User: Here is a 63-residue minibinder and its target, a BLUF domain-containing protein from Zobellia.

Target: MYSLSYESIHNGQLREVEIEKIITKWREYNKANSITGCLMTYKHKCIQILEGPKDAIKALYNTIESDNRHHNTSIFSENPIDERAFPEFTMAYLPITLEGKDKSGFQRLKMNIAILSDFTNPVHTTAVLFWKKIKEYIDSDAASI

Starting design: MKAKKLYKKASKEEQVIFRRLAVLLFFYIYTGQGKEKLDELVKKNSGNKKVMKAYEELAKVMQ

How does the binder sit?

Reply: The structures and binding effects described here are all computer predictions, not laboratory measurements. Binder helix 2 runs along the target, setting V23, L24, F26 and F27 against a largely hydrophobic surface that includes target F86, F89, L94 and L116. Binder R19 and R20 form salt bridges with target E83 and E88. Binder K4, Y7 and F18 gather around target F119, while M62 and Q63 reach target N112 and R108. This is the working design, and each mutant is compared with the working design of the moment.

User: What happens with Y7->L, R20->D and Q63->K?

Reply: The mutant is computed to be unfavorable. In helix 2, D20 replaces the salt bridge to target E88 with a like charge, which probably repels it. In helix 1, L7 only grazes target F119, where tyrosine rested firmly. Terminal K63 keeps the backbone hydrogen bond to target R108. The charge reversal is a plausible cause, though it is not isolated.

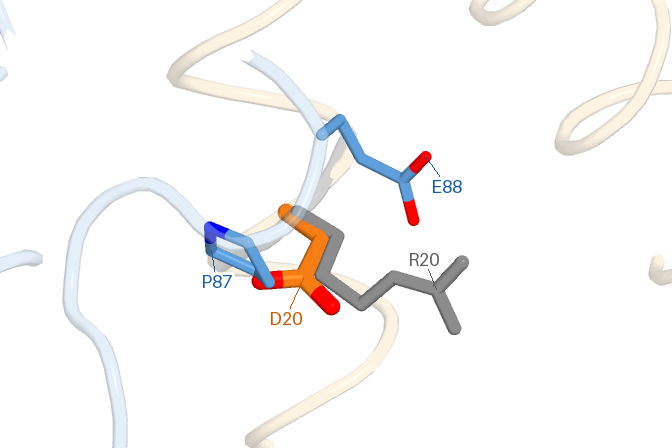
R20->D beside target P87 and E88, with the old side chain gray, the new one orange and target residues blue. Here and below, any dashes link polar atoms that lie close in one sampled model; the text goes by what most predictions agree on, which may be fewer bonds.

User: What about F26->M with M62->L?

Reply: This pair is computed to be unfavorable. In helix 2, M26 keeps target L116 and reaches W131, but gives up L94, L109, N112 and I113. In helix 4, L62 trades target L116 for I115 and loses its backbone hydrogen bond to N112. A slender methionine may fill the hydrophobic site less well than a ring.

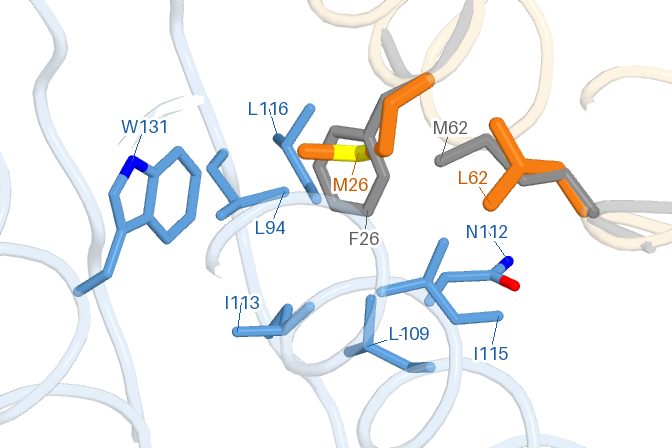
F26->M and M62->L with target L94, L109, N112, I113, I115, L116 and W131.

User: And A3->M, L24->W and M62->T?

Reply: Together they are computed to be strongly unfavorable. Previously, A3 in helix 1 brushed target F119, L24 lay against E88 and F89, and M62 met N112 and L116. The mutant has no reliable predicted placement, so there are no new contacts to explain the result.

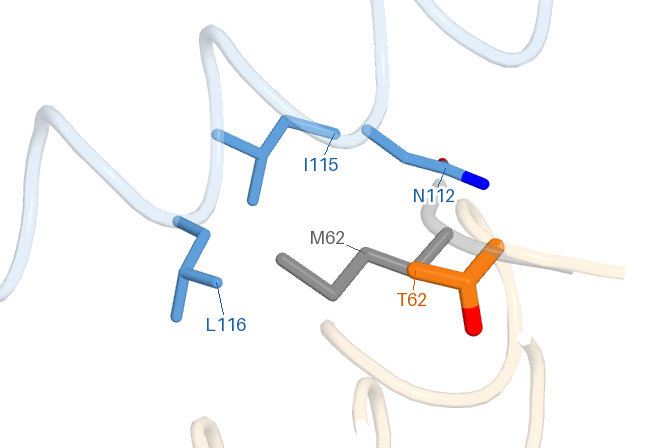
M62->T with target N112, I115 and L116.

User: How does M62->F do alone?

Reply: It is computed to be favorable and joins the working design. F62 keeps the backbone hydrogen bond and packing with target N112, while shifting from L116 to I115. The ring may cover this part of the target helix well.

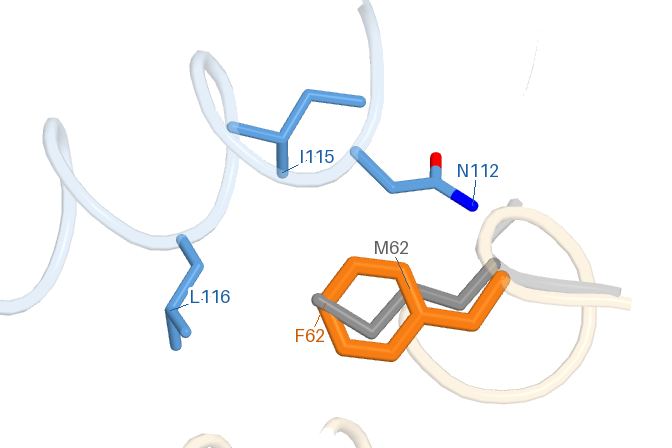
M62->F with target N112, I115 and L116.

User: What do K4->M, E36->D and K37->S do?

Reply: The set is computed to be favorable, and all three carry forward. In helix 1, M4 gives up the salt bridge to target D118 but lies against both D118 and F119, whose ring may suit a nonpolar neighbor. In helix 3, S37 stays against target E88, and position 36 has no lasting target contact with either residue. The credit cannot be divided.

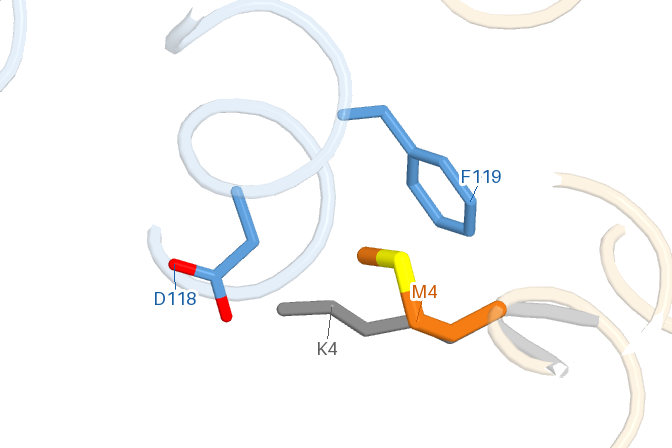
K4->M with target D118 and F119.

User: Suppose we take V23->T, Y30->N and F62->M.

Reply: That combination is computed to be favorable and becomes the working design. In helix 2, T23 keeps target F86 but leaves F89, and the smaller N30 retains tyrosine's hydrogen bond to target N112 and contact with L109. The restored M62 touches target N112 and I115 without the backbone bond. Elsewhere, binder F26 gains target W131, F27 loses L94, and Y7 loses a hydrogen bond to the F119 backbone. These mixed changes do not clearly explain the gain.

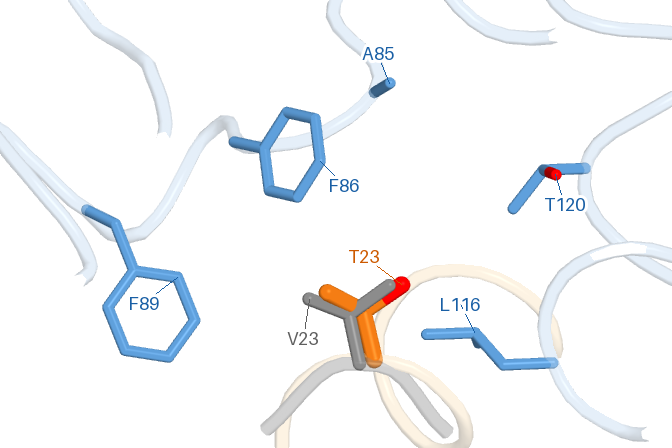
V23->T with target A85, F86, F89, L116 and T120.

User: What about F18->Y and I29->A?

Reply: They are computed to be strongly unfavorable. Both lie in helix 2: Y18 loses phenylalanine's contact with target F119, and A29 loses a faint one with N112. Binder N30 also drops its hydrogen bond to N112. The added hydroxyl may fit poorly in the cluster around F119, though the smaller residue at 29 could matter too.

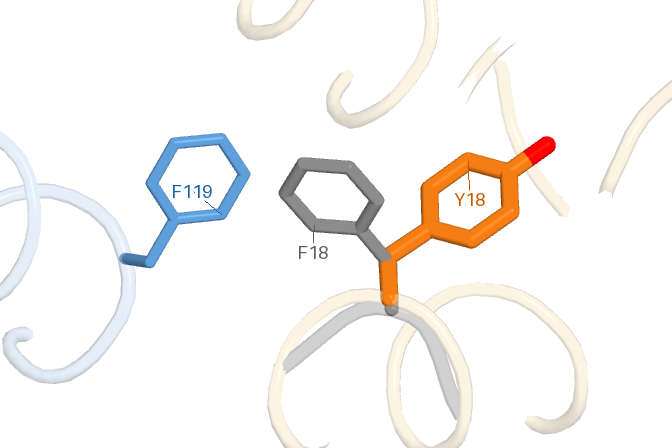
F18->Y with target F119.

User: How does L24->W fare by itself?

Reply: The substitution is computed to be unfavorable. W24 keeps leucine's contacts with target E88 and F89 and adds a hydrogen bond to E88. However, binder V16, R19 and R20 lose their packing with target E83, P122 and P87, respectively. The bulky ring may nudge helix 2 out of position.

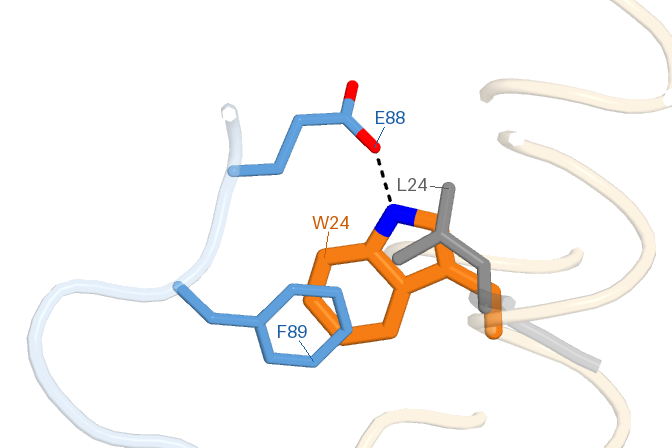
L24->W with target E88 and F89.

User: And M4->K, T23->V and S37->K?

Reply: Restoring these starting residues is computed to be unfavorable. K4 touches target F119 but not D118, and binder R19 loses target P122. Yet V23 adds target F89 and L116 to F86, and K37 hydrogen-bonds to the E88 backbone. The extra contacts evidently do not ensure better predicted binding.

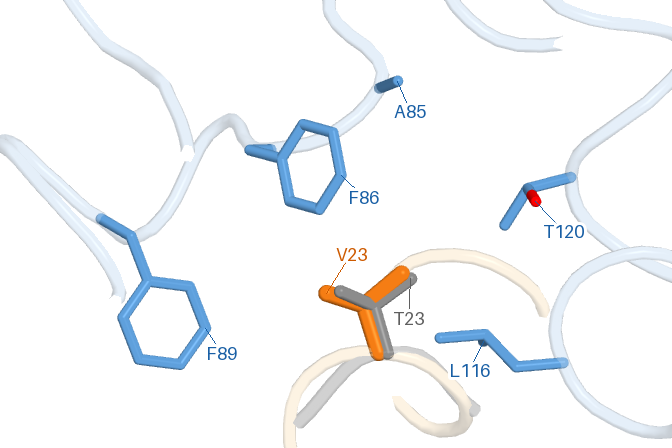
T23->V with target A85, F86, F89, L116 and T120.

User: What does R19->N do?

Reply: On its own, it is computed to be strongly unfavorable. Arginine here in helix 2 forms a salt bridge with target E83 and lies along F119, P122 and V123. Asparagine keeps only V123. The site appears to need both reach and positive charge.

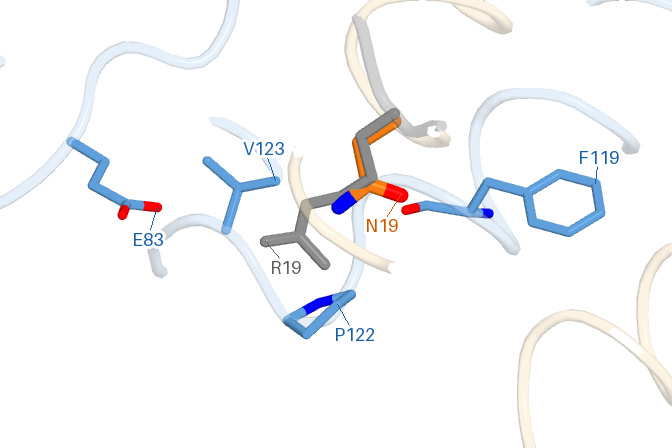
R19->N with target E83, F119, P122 and V123.

User: What about M1->S with V61->A?

Reply: This mutant is computed to be favorable, so both enter the working design. At the N-terminus, S1 gives up methionine's contact with target F119. In helix 4, A61 skims target N112 and I115, as valine did. Binder R19 loses target V123, but M62 regains L116 and its backbone hydrogen bond to N112. A smaller neighbor may let M62 settle, although neither substitution is isolated.

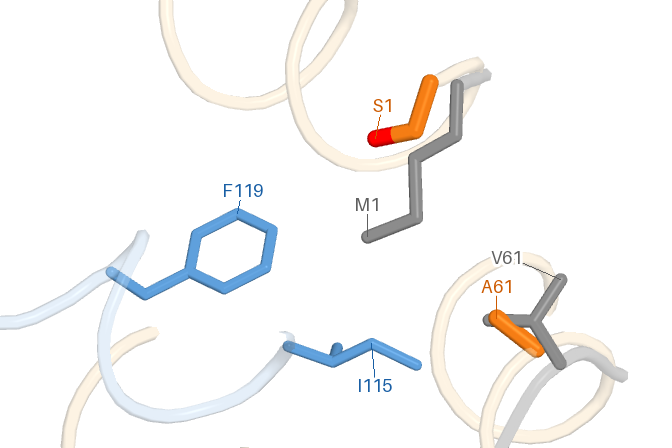
V61->A and M1->S with target I115 and F119.

User: How about L24->F, L58->A and A61->L?

Reply: The three are computed to be strongly unfavorable. In helix 4, A58 loses leucine's contact with target F119, while L61 only brushes M111, N112 and I115. F24 still meets target E88 and F89, but binder R20 and S37 lose packing with E88, and T23 with F86. Crowding at 24 and a gap at 58 could both contribute.

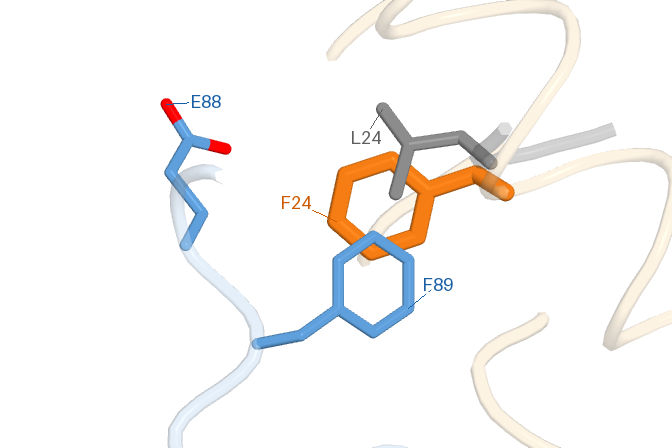
L24->F with target E88 and F89.

User: And Y7->S, T23->V and L58->R?

Reply: The outcome is computed to be strongly unfavorable. S7 loses target F119, and R58 still touches it but brings a charge to a hydrophobic cluster. V23 again adds target F89 and L116, while binder M62 loses L116 and Q63 loses its backbone bond to target R108. Disturbed packing around F119 is a plausible explanation.

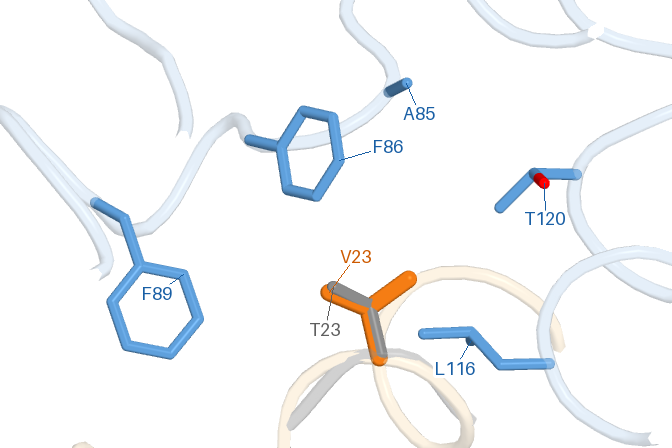
T23->V with target A85, F86, F89, L116 and T120.

User: What happens with R19->A, A22->L and A61->E?

Reply: This set is computed to be strongly unfavorable. A19 loses the salt bridge to target E83 and the contact with N121, and only grazes F119 and V123. In helix 2, L22 meets target F119 where alanine skimmed L116, and E61 makes a backbone hydrogen bond to target R108. Those gains apparently cannot offset the missing arginine and other losses, including binder N30's bond to target N112.

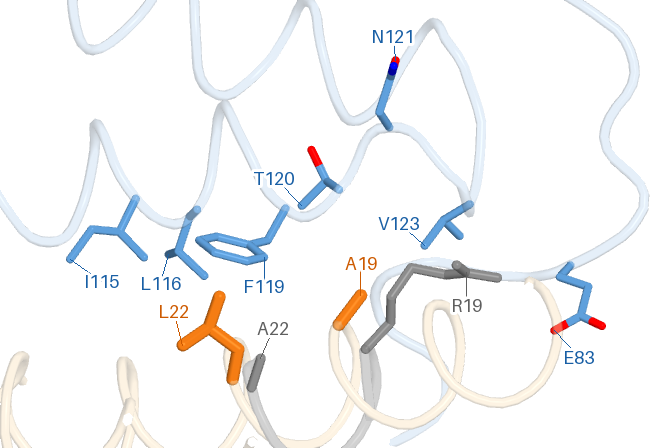
R19->A and A22->L with target E83, I115, L116, F119, T120, N121 and V123.

User: What about F18->Y with R19->S?

Reply: The pairing is computed to be strongly unfavorable. Y18 again loses target F119. S19 hydrogen-bonds to the F119 backbone but forfeits the E83 salt bridge, and binder R20 loses packing with target E88. A short polar residue seems a poor stand-in for arginine, though both substitutions may share the cost.

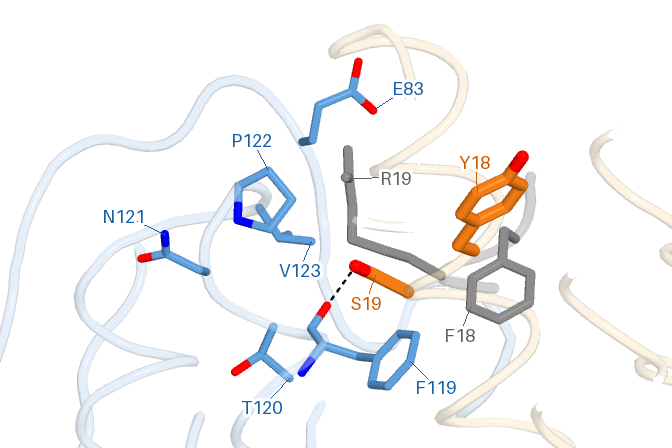
R19->S and F18->Y with target E83, F119, T120, N121, P122 and V123.

User: How do Y7->R, F18->L and L58->M fare?

Reply: They are computed to be unfavorable. All three positions stay against target F119, and R7 adds a hydrogen bond to its backbone, while binder M62 loses its backbone bond to target N112. The contacts explain little, but two aromatic rings may fit around F119 better than flexible replacements.

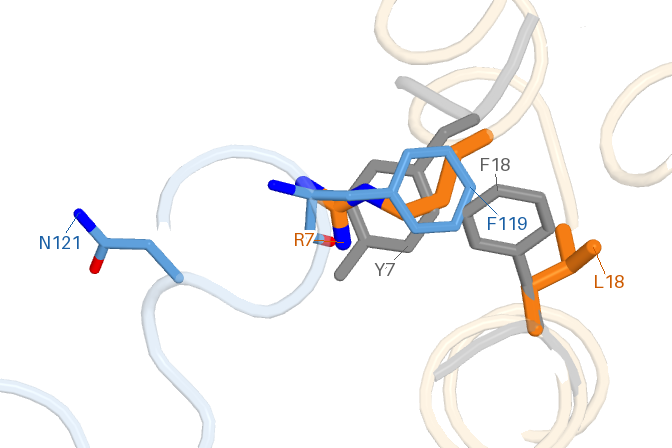
Y7->R and F18->L with target F119 and N121.

User: And R19->L with L24->N?

Reply: These are computed to be strongly unfavorable. L19 preserves contact with target F119 and N121 but cannot form the E83 salt bridge. N24 stays against target E88 and F89 and hydrogen-bonds to E88, while binder R20 loses packing there. Nonpolar contact at 19 seems insufficient, though a polar residue beside F89 may also hurt.

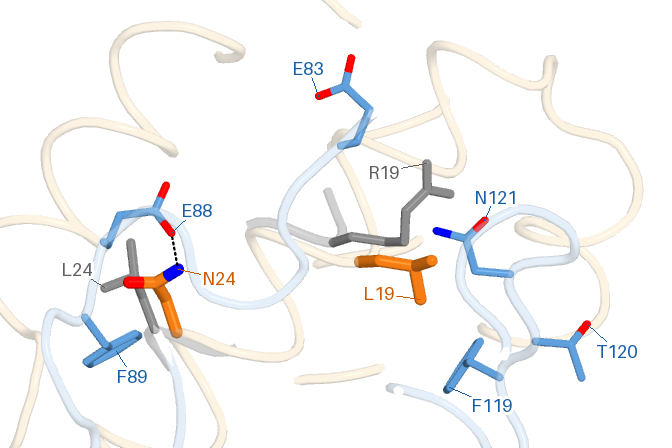
R19->L and L24->N with target E83, E88, F89, F119, T120 and N121.

User: What about A3->T, M62->T and Q63->D?

Reply: The mutant is computed to be unfavorable. T3 meets target F119 more fully than alanine, but binder L58 loses that contact and M4 loses target D118. T62 keeps target N112 and I115 but loses L116 and the backbone bond to N112. D63 merely brushes target R108 despite its opposite charge, losing the backbone bond. The binder's C-terminus may be less well anchored.

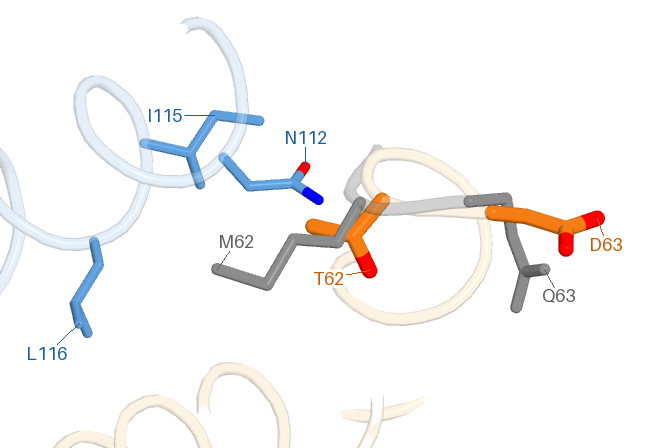
M62->T and Q63->D with target N112, I115 and L116.

User: Which design comes out best, and what does this target want?

Reply: The best carries M1->S, K4->M, V23->T, Y30->N, E36->D, K37->S and V61->A, with methionine back at 62. It is predicted to bind far better than the start, with a confidently modelled interface.

Final design: SKAMKLYKKASKEEQVIFRRLATLLFFYINTGQGKDSLDELVKKNSGNKKVMKAYEELAKAMQ

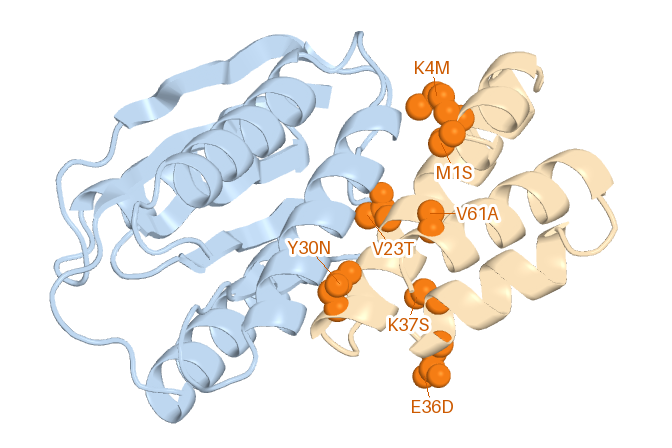
The final complex, with the target pale blue, the binder pale orange and side chains that differ from the start as orange spheres.

The predictions most clearly favor arginine at binder position 19, bridging to target E83: every mutant replacing it is computed to be strongly unfavorable. They also favor R20 opposite target E88 and a medium-sized leucine at 24 beside F89. Binder F26 and F27 supply the aromatic center, although F27 is never varied. Around target F119, the preferred set is M4, Y7, F18 and L58, all hydrophobic or aromatic, on evidence from combined substitutions.

Smaller residues at 23, 30, 37 and 61 belong to the favored design, with T23 against target F86 and N30 hydrogen-bonding to N112. Position 62 appears to suit a large hydrophobic residue, methionine or phenylalanine, against the target helix bearing N112 and I115.

The predictions argue against an acidic residue facing target E88, bulky rings at binder position 24, and shrinking or charging the cluster around target F119. An added hydrogen bond is no reason to give up the E83 salt bridge or well-fitted packing.